# An antibody Fv against an ArsR/SmtB family transcription factor

The target is a metalloregulator ArsR/SmtB family transcription factor from Saprospirales.

Target sequence: MAYTTDSLQFLERATETLRAAAHPIRLSIIGLLAEEGPRTVKHIHESLDIQQPVASHHLRIMKDKGIVDVERDGQNSRYGLRDKRFAGLLEIMRELI

Starting Fv, with VH and VL each numbered sequentially: VH: QVQLVQSGAEVKKPGSSVKVSCKASGGSSLSYIISWVRQAPGQGLEWMGWININNGRKNYAQKFQGRVIITADESSNTAYMELNSLKSEDTAVYYCAKKILEDIKDGGFWVFKVTYIWGQGTMVTVSS VL: DIVLTQTPLSLPVSLGDQASISCRSSQSRLHRILGSSLHWYLQKPGQSPKLLIYKASNRESGVPDRFSGSGSGTDFTLKISRVEAEDLGVYFCSQYGISNELTFGAGTKLELK

The two are predicted to dock like this:
């Protein structure tokens, strides 16, 4: 199979995005943000019962690959899904497995 | 519109088995999941398990593990629930419920809508 | 496992009253992210459950606007603004789980005083 340069670039970006979502904590954050909308790191780590540095680490991974965005609101940073359709990853997996 | 039609009522003796069918027809859904739920007279709803009728994957509630067998015939779009070693407390209405998974637009984005539709129920009476 | 706790279990009303039914989902880390999977059903005698509300707050097609759902996370409420005779029956909350398991509240019987 021959790939074009554009096809290969898309597949590489898609792979990196999928890797950034592929973790139980990151999938849990995606689900939380899909339901509740943008939330602070404090809210996220308390809601998932994980330590704040752990939540920050996973949010950074997802932000770097465009799954979440951050918006500064005064002294607070709120993370939200860049696109609500990222929550569809969980729904698709529920059908497949 | 998806419809679920179940097999007719059954009267069984203790120690025997029952097999209830649920045929799905019509409509379009992205999900192939059919759940089985029972309701004893005057009581609440109790989940028994599910099957994916397309790939055969299944999951049973722990209470029924070892007594329930859920199967499917993909070609007829039919799920089956068999309950073995029947006791009088298994007297109940047995429902199938199909997961309905749809793409819908919400605020300019495509998202999934998840609901369930229910069959008419099958009364199973276990008496000596 | 999720446990759904409904209160009250019996709700006597007069026609025209407002009714309010609560459903509380037991807390676990993963189940809190599934709060939008909460459904409300009405079951009348001899009938299968009928969906009223999906995703905590969305009315199913054909459901009168006197029914409203609210809540998120672990605490959910169904309200009926003016109870009519056809609203009598048993109301169940339900939540589907991460692995497609279904959980049901014990039910709330809405009945005339």
């Amino acid at each position: 199979m021959a790939y074009t340069t554009d096809s290969l670039q898309f597949l590489e970006r898609a792979t990196e995005t999928l890797r950034a979502a592929a973790h139980p904590i990151r999938l849990s954050i995606i689900g939380l943000l899909a339901e509740e909308g943008p939330r602070t790191v404090k809210h996220i780590h308390e809601s998932l019962d994980i330590q704040q540095p752990v939540a920050s680490h996973h949010l950074r991974i997802m932000k770097d690959k465009g799954i979440v965005d951050v918006e500064r609101d005064g002294q607070n940073s709120r993370y939200g899904l860049r696109d609500k359709r990222f929550a569809g990853l969980l729904e698709i997996m529920r059908e497949l497995i | 519109q998806v419809q679920l039609v179940q097999s007719g009522a059954e009267v069984k003796k203790p120690g025997s088995s029952v097999k209830v069918s649920c045929k799905a027809s019509g409509g379009s859904s992205l999900s192939y999941i059919i759940s089985w739920v029972r309701q004893a007279p005057g009581q609440g709803l109790e989940w028994m398990g599910w099957i994916n009728i397309n790939n055969g994957r299944k999951n049973y509630a722990q209470k029924f593990q070892g007594r329930v067998i859920i199967t499917a015939d993909e070609s007829s779009n039919t799920a089956y629930m068999e309950l073995n070693s029947l006791k009088s407390e298994d007297t109940a209405v047995y429902y199938c419920a199909k997961k309905i998974l749809e793409d819908i637009k919400d605020g300019g984005f495509w998202v999934f809508k998840v609901t369930y539709i229910w069959g008419q129920g099958t009364m199973v009476t276990v008496s000596s | 496992d999720i446990v759904l706790t409904q209160t009250p279990l019996s709700l006597p009303v007069s026609l025209g009253d407002q009714a309010s039914i609560s459903c509380r989902s037991s807390q676990s880390r993963l189940h809190r992210i599934l709060g939008s999977s909460l459904h409300w059903y009405l079951q009348k005698p001899g009938q299968s459950p009928k969906l009223l509300i999906y995703k905590a707050s969305n009315r199913e097609s054909g459901v009168p606007d006197r029914f409203s759902g609210s809540g998120s996370g672990t605490d959910f409420t169904l309200k009926i603004s003016r109870v009519e005779a056809e609203d009598l029956g048993v109301y169940f909350c339900s939540q589907y789980g991460i692995s497609n398991e279904l959980t049901f509240g014990a039910g709330t019987k809405l009945e005339l005083k």

All structures and binding outcomes here are predictions from modeling, and none is measured.

## The VH and VL loops

Q: The starting Fv has no reliable modeled pose, so neither VH S31 (CDR-H1) nor VL S36 (CDR-L1) has known contacts. What is the expected binding outcome of VH S31→F together with VL S36→K?

A: Probably unchanged binding. An added aromatic ring and positive charge leave the pose unsettled, so there are no contacts to interpret. The starting design remains the current lead.

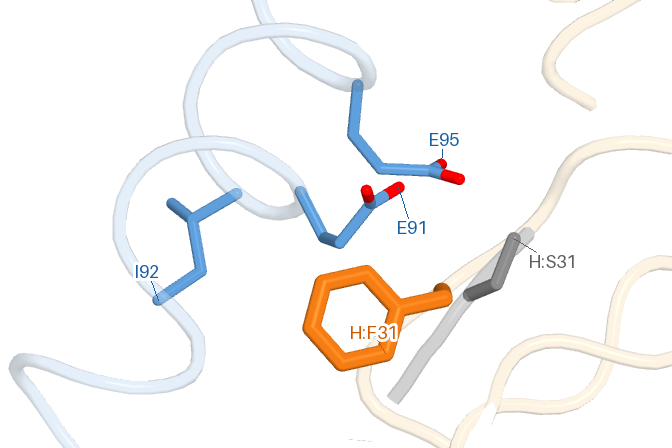
VH S31→F near target E91, I92 and E95, with the old binder laid onto the new pose, the old side chain gray, the new one orange and target residues blue. Dashes in these pictures mark polar contacts in a single prediction; the text follows the consensus of the predictions, so the two can differ.

Q: VH Y32 (CDR-H1) and VH V111 (CDR-H3) likewise have no assignable contacts. With VH Y32→S and VH V111→S together, is predicted binding increased, decreased or unchanged?

A: Greatly increased. A defined pose appears, in which the backbone of VH S32 hydrogen-bonds to target E95 and VH S111 rests against target A34. Smaller, polar side chains may let the loops approach more closely, though neither substitution can be credited alone. This mutant becomes the current lead.

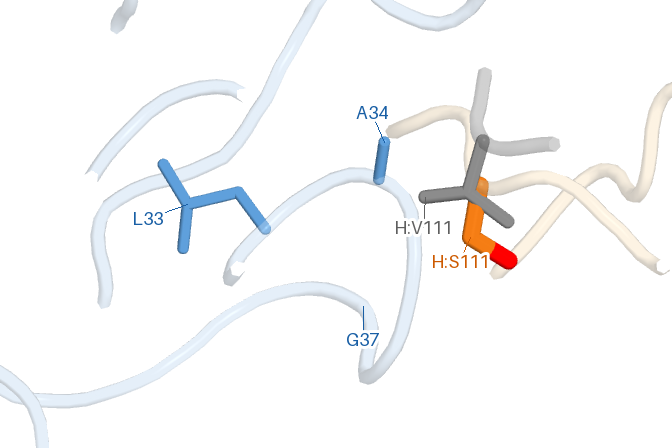
VH V111→S near target L33, A34 and G37, with the old binder laid onto the new pose.

Q: VH N52, in CDR-H2, hydrogen-bonds to the backbone of target E95. Is any binding benefit predicted from VH N52→R?

A: None. It is a predicted liability. The arginine packs against target E95, forms a salt bridge with it, and hydrogen-bonds to the backbone of target R94 and E95. However, the VH S32 backbone loses its bond to E95. The long side chain may disturb a fit that the compact asparagine allows, so VH N52 stays.

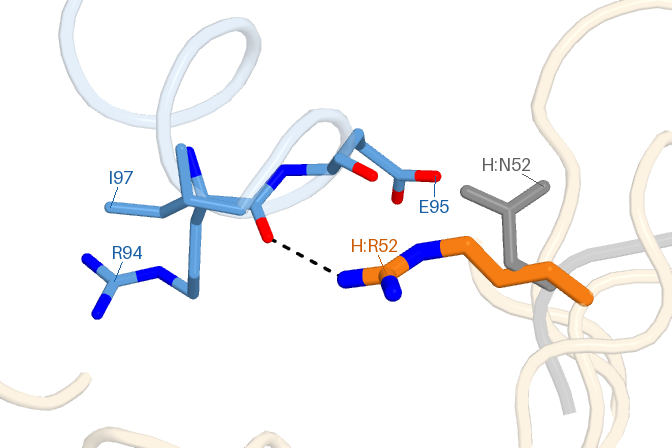
VH N52→R beside target R94, E95 and I97.

## CDR-H3 and the target's strands and loops

Q: VH F109 lies against target P38, D69, E71, G80, L81 and R82, while VL G97, in CDR-L3, only grazes target R94. Does VH F109→L with VL G97→P compromise recognition of the target?

A: Yes, predicted recognition is severely compromised, and the model no longer settles on a pose. Leucine may fail to cover the surface that the flat ring spans, and proline may restrict a backbone that needs glycine's freedom. Either could be responsible, and both are discarded.

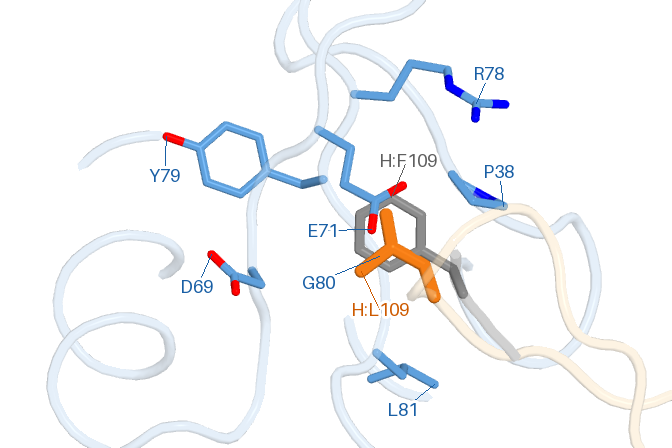
VH F109→L near target P38, D69, E71, R78, Y79, G80 and L81.

Q: VH D103, in CDR-H3, packs against target K84 and forms a salt bridge with it. What is the expected binding outcome of VH D103→Y?

A: Probably improved binding. The salt bridge goes, but the tyrosine still packs against target K84. A lysine has a long hydrocarbon stem, and covering it with a ring may be worth more than an exposed charge pair. VH Y103 joins the current lead.

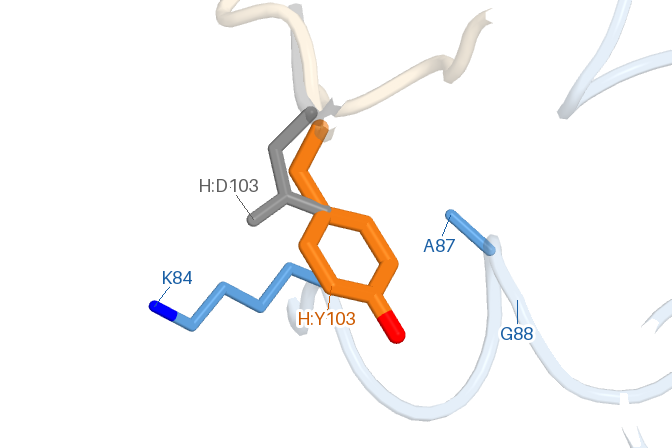
VH D103→Y beside target K84, A87 and G88.

Q: VH D106, further along CDR-H3, rests on target P38. How would you classify the effect of VH D106→I on predicted binding: increased, decreased or unchanged?

A: Decreased. Isoleucine also rests on target P38, while VH S111 trades its packing against target A34 for a hydrogen bond to that residue's backbone. These contacts do not clearly explain the loss. VH D106 stays.

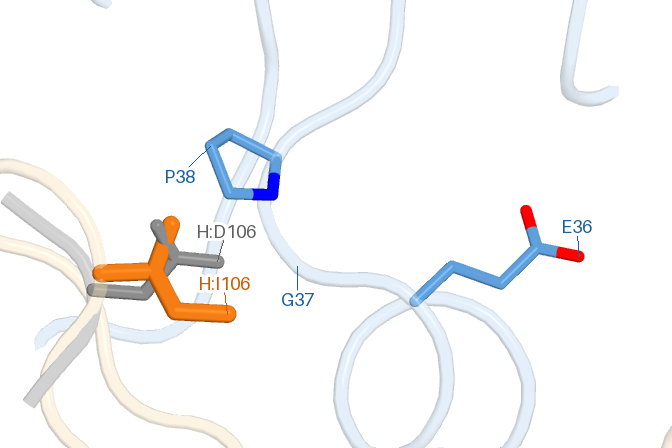
VH D106→I beside target E36, G37 and P38.

## Around the target's helices

Q: The backbone of VL L34, in CDR-L1, hydrogen-bonds to target R94. Is any binding benefit predicted from VL L34→K?

A: None. It is a large predicted liability. The lysine makes no lasting contact with the target, and VL S37 loses its hydrogen bond to target E35 while VL K55 stops packing there. A positive charge near target R94, or the loss of a leucine that supports the loop, may displace this part of VL. The current lead keeps VL L34.

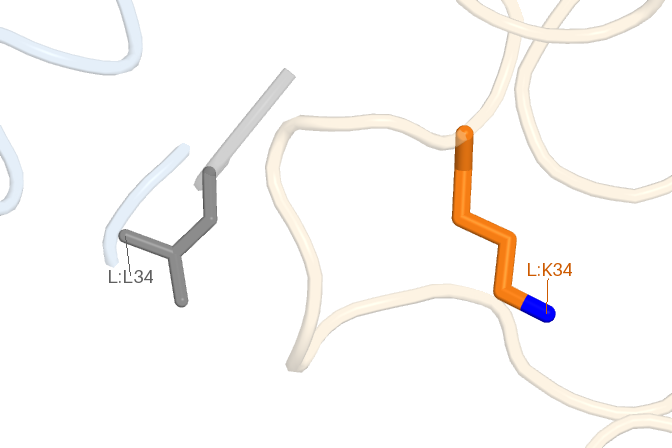
VL L34→K, with the old binder laid onto the new pose and no target residue near enough to be drawn.

Q: VH K99, at the base of CDR-H3, forms salt bridges with target E91 and E95, close to the like charge of target R94. Does VH K99→R compromise recognition?

A: Yes, predicted recognition suffers. Arginine keeps the salt bridges and remains near target R94. VH N55 gains a hydrogen bond to the target E95 backbone, and the VL S37 backbone gains one to target E35. But VH V114 and VL Y96 lose their packing and hydrogen bond, respectively, with target E91, and VL K55 comes off target E35. The broader charged group may crowd the residues around E91, so VH K99 stays.

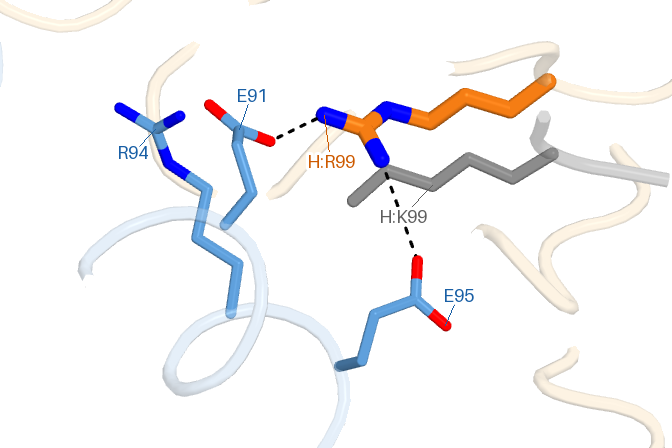
VH K99→R among target E91, R94 and E95.

Q: VH F112, in CDR-H3, makes a backbone-to-backbone hydrogen bond with target A34 and packs against target A34 and E91. What is the expected binding outcome of VH F112→G?

A: Probably improved binding. The backbone bond survives, although the ring's packing disappears and VH W110 no longer packs against target R82. The main chain appears to be what matters here, and the bulky ring may hinder its placement. VH G112 enters the current lead.

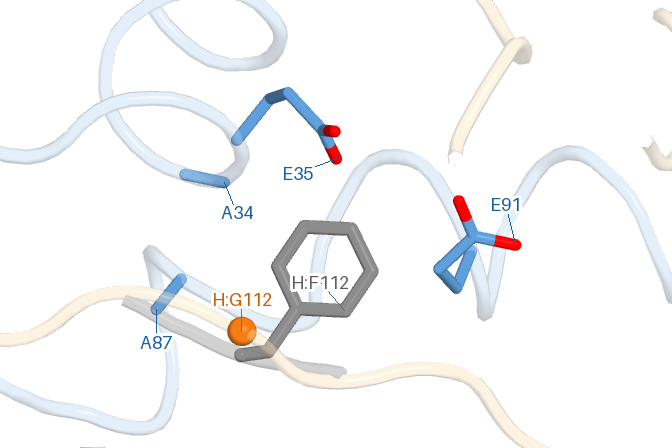
VH F112→G near target A34, E35, A87 and E91.

## CDR-H3 and CDR-H1

Q: The backbone of VH G108 hydrogen-bonds to target R82. VH W110 pairs backbone to backbone with target L81, hydrogen-bonds to the target R82 backbone, and packs against target D83 and K84. With VH G108→I and VH W110→R together, is predicted binding increased, decreased or unchanged?

A: Sharply decreased, and the pose shifts. VH I108 now lies against target K84 and R85, while VH R110 packs against target A34 and E91 and forms a salt bridge with target E35. VH N55, R57 and L101 find new contacts among target E95, L96 and I97, but VH S32 and I33 lose target E95, and VH K99 loses its salt bridge to target E91. The original hydrogen bonds to target L81 and R82 probably hold the loop in register, though the blame cannot be divided between the substitutions. Neither is kept.

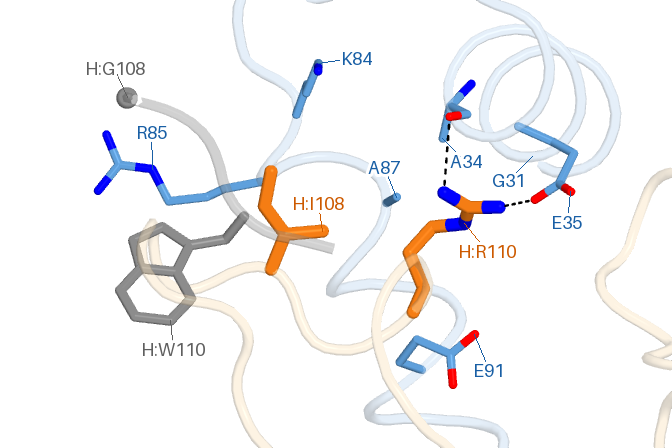
VH W110→R and G108→I near target G31, A34, E35, K84, R85, A87 and E91, with the old binder laid onto the new pose.

Q: VH D106 still rests on target P38 in the current lead, which now carries VH G112. Is any binding benefit predicted from VH D106→I in this setting?

A: None. It is again a predicted liability. Isoleucine keeps the contact with target P38, VH S111 again swaps packing on target A34 for a bond to its backbone, and VH W110 regains packing against target R82. The contacts still offer no clear reason, but aspartate may suit the loop's shape or solvent exposure better than a branched hydrophobic residue. It is retained.

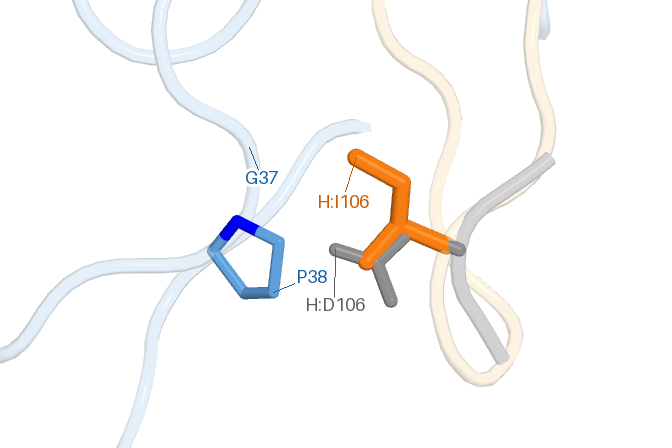
VH D106→I beside target G37 and P38.

Q: VH I33, in CDR-H1, packs against target E95. Does VH I33→L compromise recognition?

A: No, predicted recognition is essentially unaffected. Leucine packs against the same residue, which suggests that either branching pattern fits. The current lead keeps VH I33.

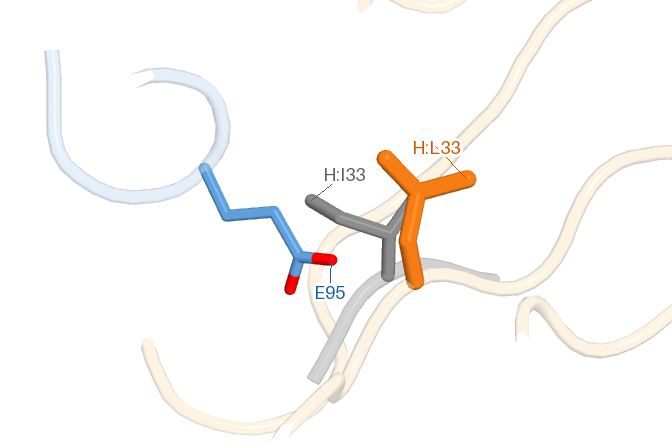
VH I33→L beside target E95.

## CDR-H3 and CDR-L3

Q: VH G108 bonds to target R82 through its backbone. VL Y96, in CDR-L3, hydrogen-bonds to target E91 and packs against target E91 and R94. What is the expected binding outcome of VH G108→N with VL Y96→R?

A: Probably improved binding. VH N108 packs against target E71 and hydrogen-bonds to it. VL R96 forms a salt bridge with target E91, despite sitting near the positive target R94. Both offer plausible partners for acidic side chains, but their separate contributions are unknown. The current lead takes both.

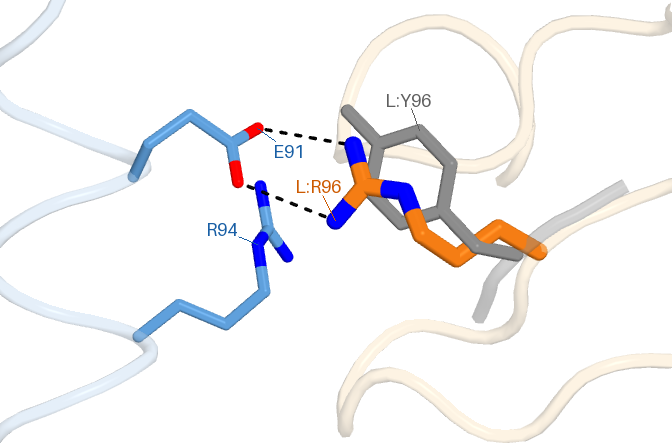
VL Y96→R beside target E91 and R94.

Q: VH G112 touches target A34 through a backbone-to-backbone hydrogen bond. Does VH G112→L leave predicted binding increased, decreased or unchanged?

A: About unchanged. Leucine keeps the bond and adds packing against target A34 and E91, while VH Y103 loses contact with target G88. All three residues tried here make the backbone bond, so the position seems to tolerate a moderate side chain without needing one. VH G112 stays.

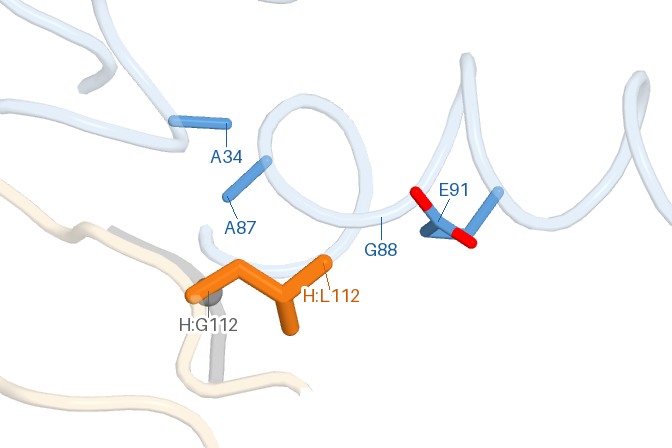
VH G112→L near target A34, A87, G88 and E91.

Q: VH S111 rests against target A34, and VL R96 forms a salt bridge with target E91 near target R94. Is any binding benefit predicted from VH S111→M with VL R96→Q?

A: No predicted benefit, and no harm. VH M111 packs against target G37 instead, VL Q96 hydrogen-bonds to target E91, and VL K55 gains a salt bridge with target E35. A neutral donor may be enough at VL position 96, although opposing effects could be canceling. The current lead is unchanged.

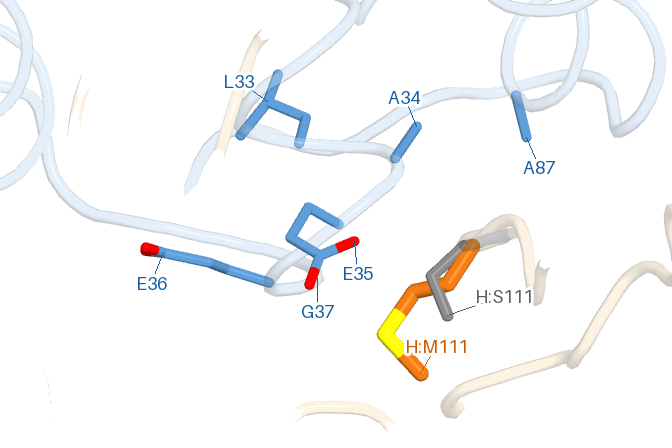
VH S111→M near target L33, A34, E35, E36, G37 and A87.

## The whole interface

The best design carries VH Y32→S, D103→Y, G108→N, V111→S and F112→G, plus VL Y96→R. It has a confidently modeled interface and far better predicted binding than the start.

Final Fv: VH: QVQLVQSGAEVKKPGSSVKVSCKASGGSSLSSIISWVRQAPGQGLEWMGWININNGRKNYAQKFQGRVIITADESSNTAYMELNSLKSEDTAVYYCAKKILEYIKDGNFWSGKVTYIWGQGTMVTVSS VL: DIVLTQTPLSLPVSLGDQASISCRSSQSRLHRILGSSLHWYLQKPGQSPKLLIYKASNRESGVPDRFSGSGSGTDFTLKISRVEAEDLGVYFCSQRGISNELTFGAGTKLELK

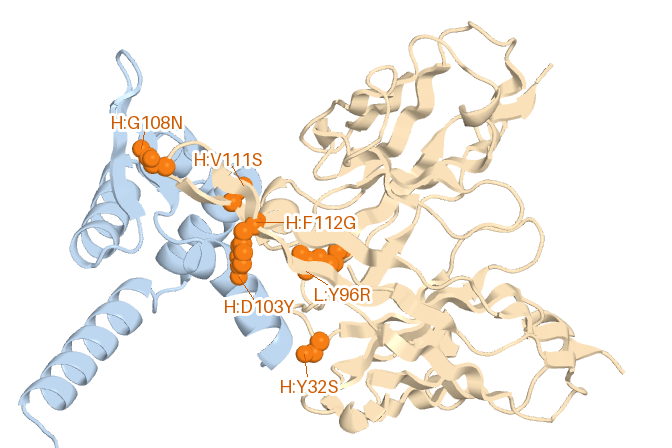
The final complex, with the target pale blue, the binder pale orange and side chains that differ from the start shown as orange spheres.

The predictions favor a CDR-H3 that pairs its backbone with target L81 and A34, through VH W110 and G112. They favor aromatic cover from VH F109 over target P38 and the neighboring strands, and from VH Y103 over target K84, A87 and G88. VH N108 supplies a polar partner for target E71, and glycine or leucine serves at VH position 112.

At target E91 and E95, the predictions favor well-fitted polar and positive groups: lysine at VH 99, asparagine at VH 52, serines at VH 31 and 32, and a hydrogen-bond donor at VL 96, with aliphatic packing from VH 33. VL L34 holds target R94 through its backbone, while VL S37, K55 and R29 engage target E35 and E36.

They disfavor arginine at VH 52 or 99, lysine at VL 34, isoleucine at VH 106 and phenylalanine at VH 112. They also disfavor the paired substitutions that remove VH F109 or W110, although neither loss is tested alone. On this target, an added salt bridge or hydrophobic contact is no guarantee of better predicted binding, especially when neighboring contacts give way.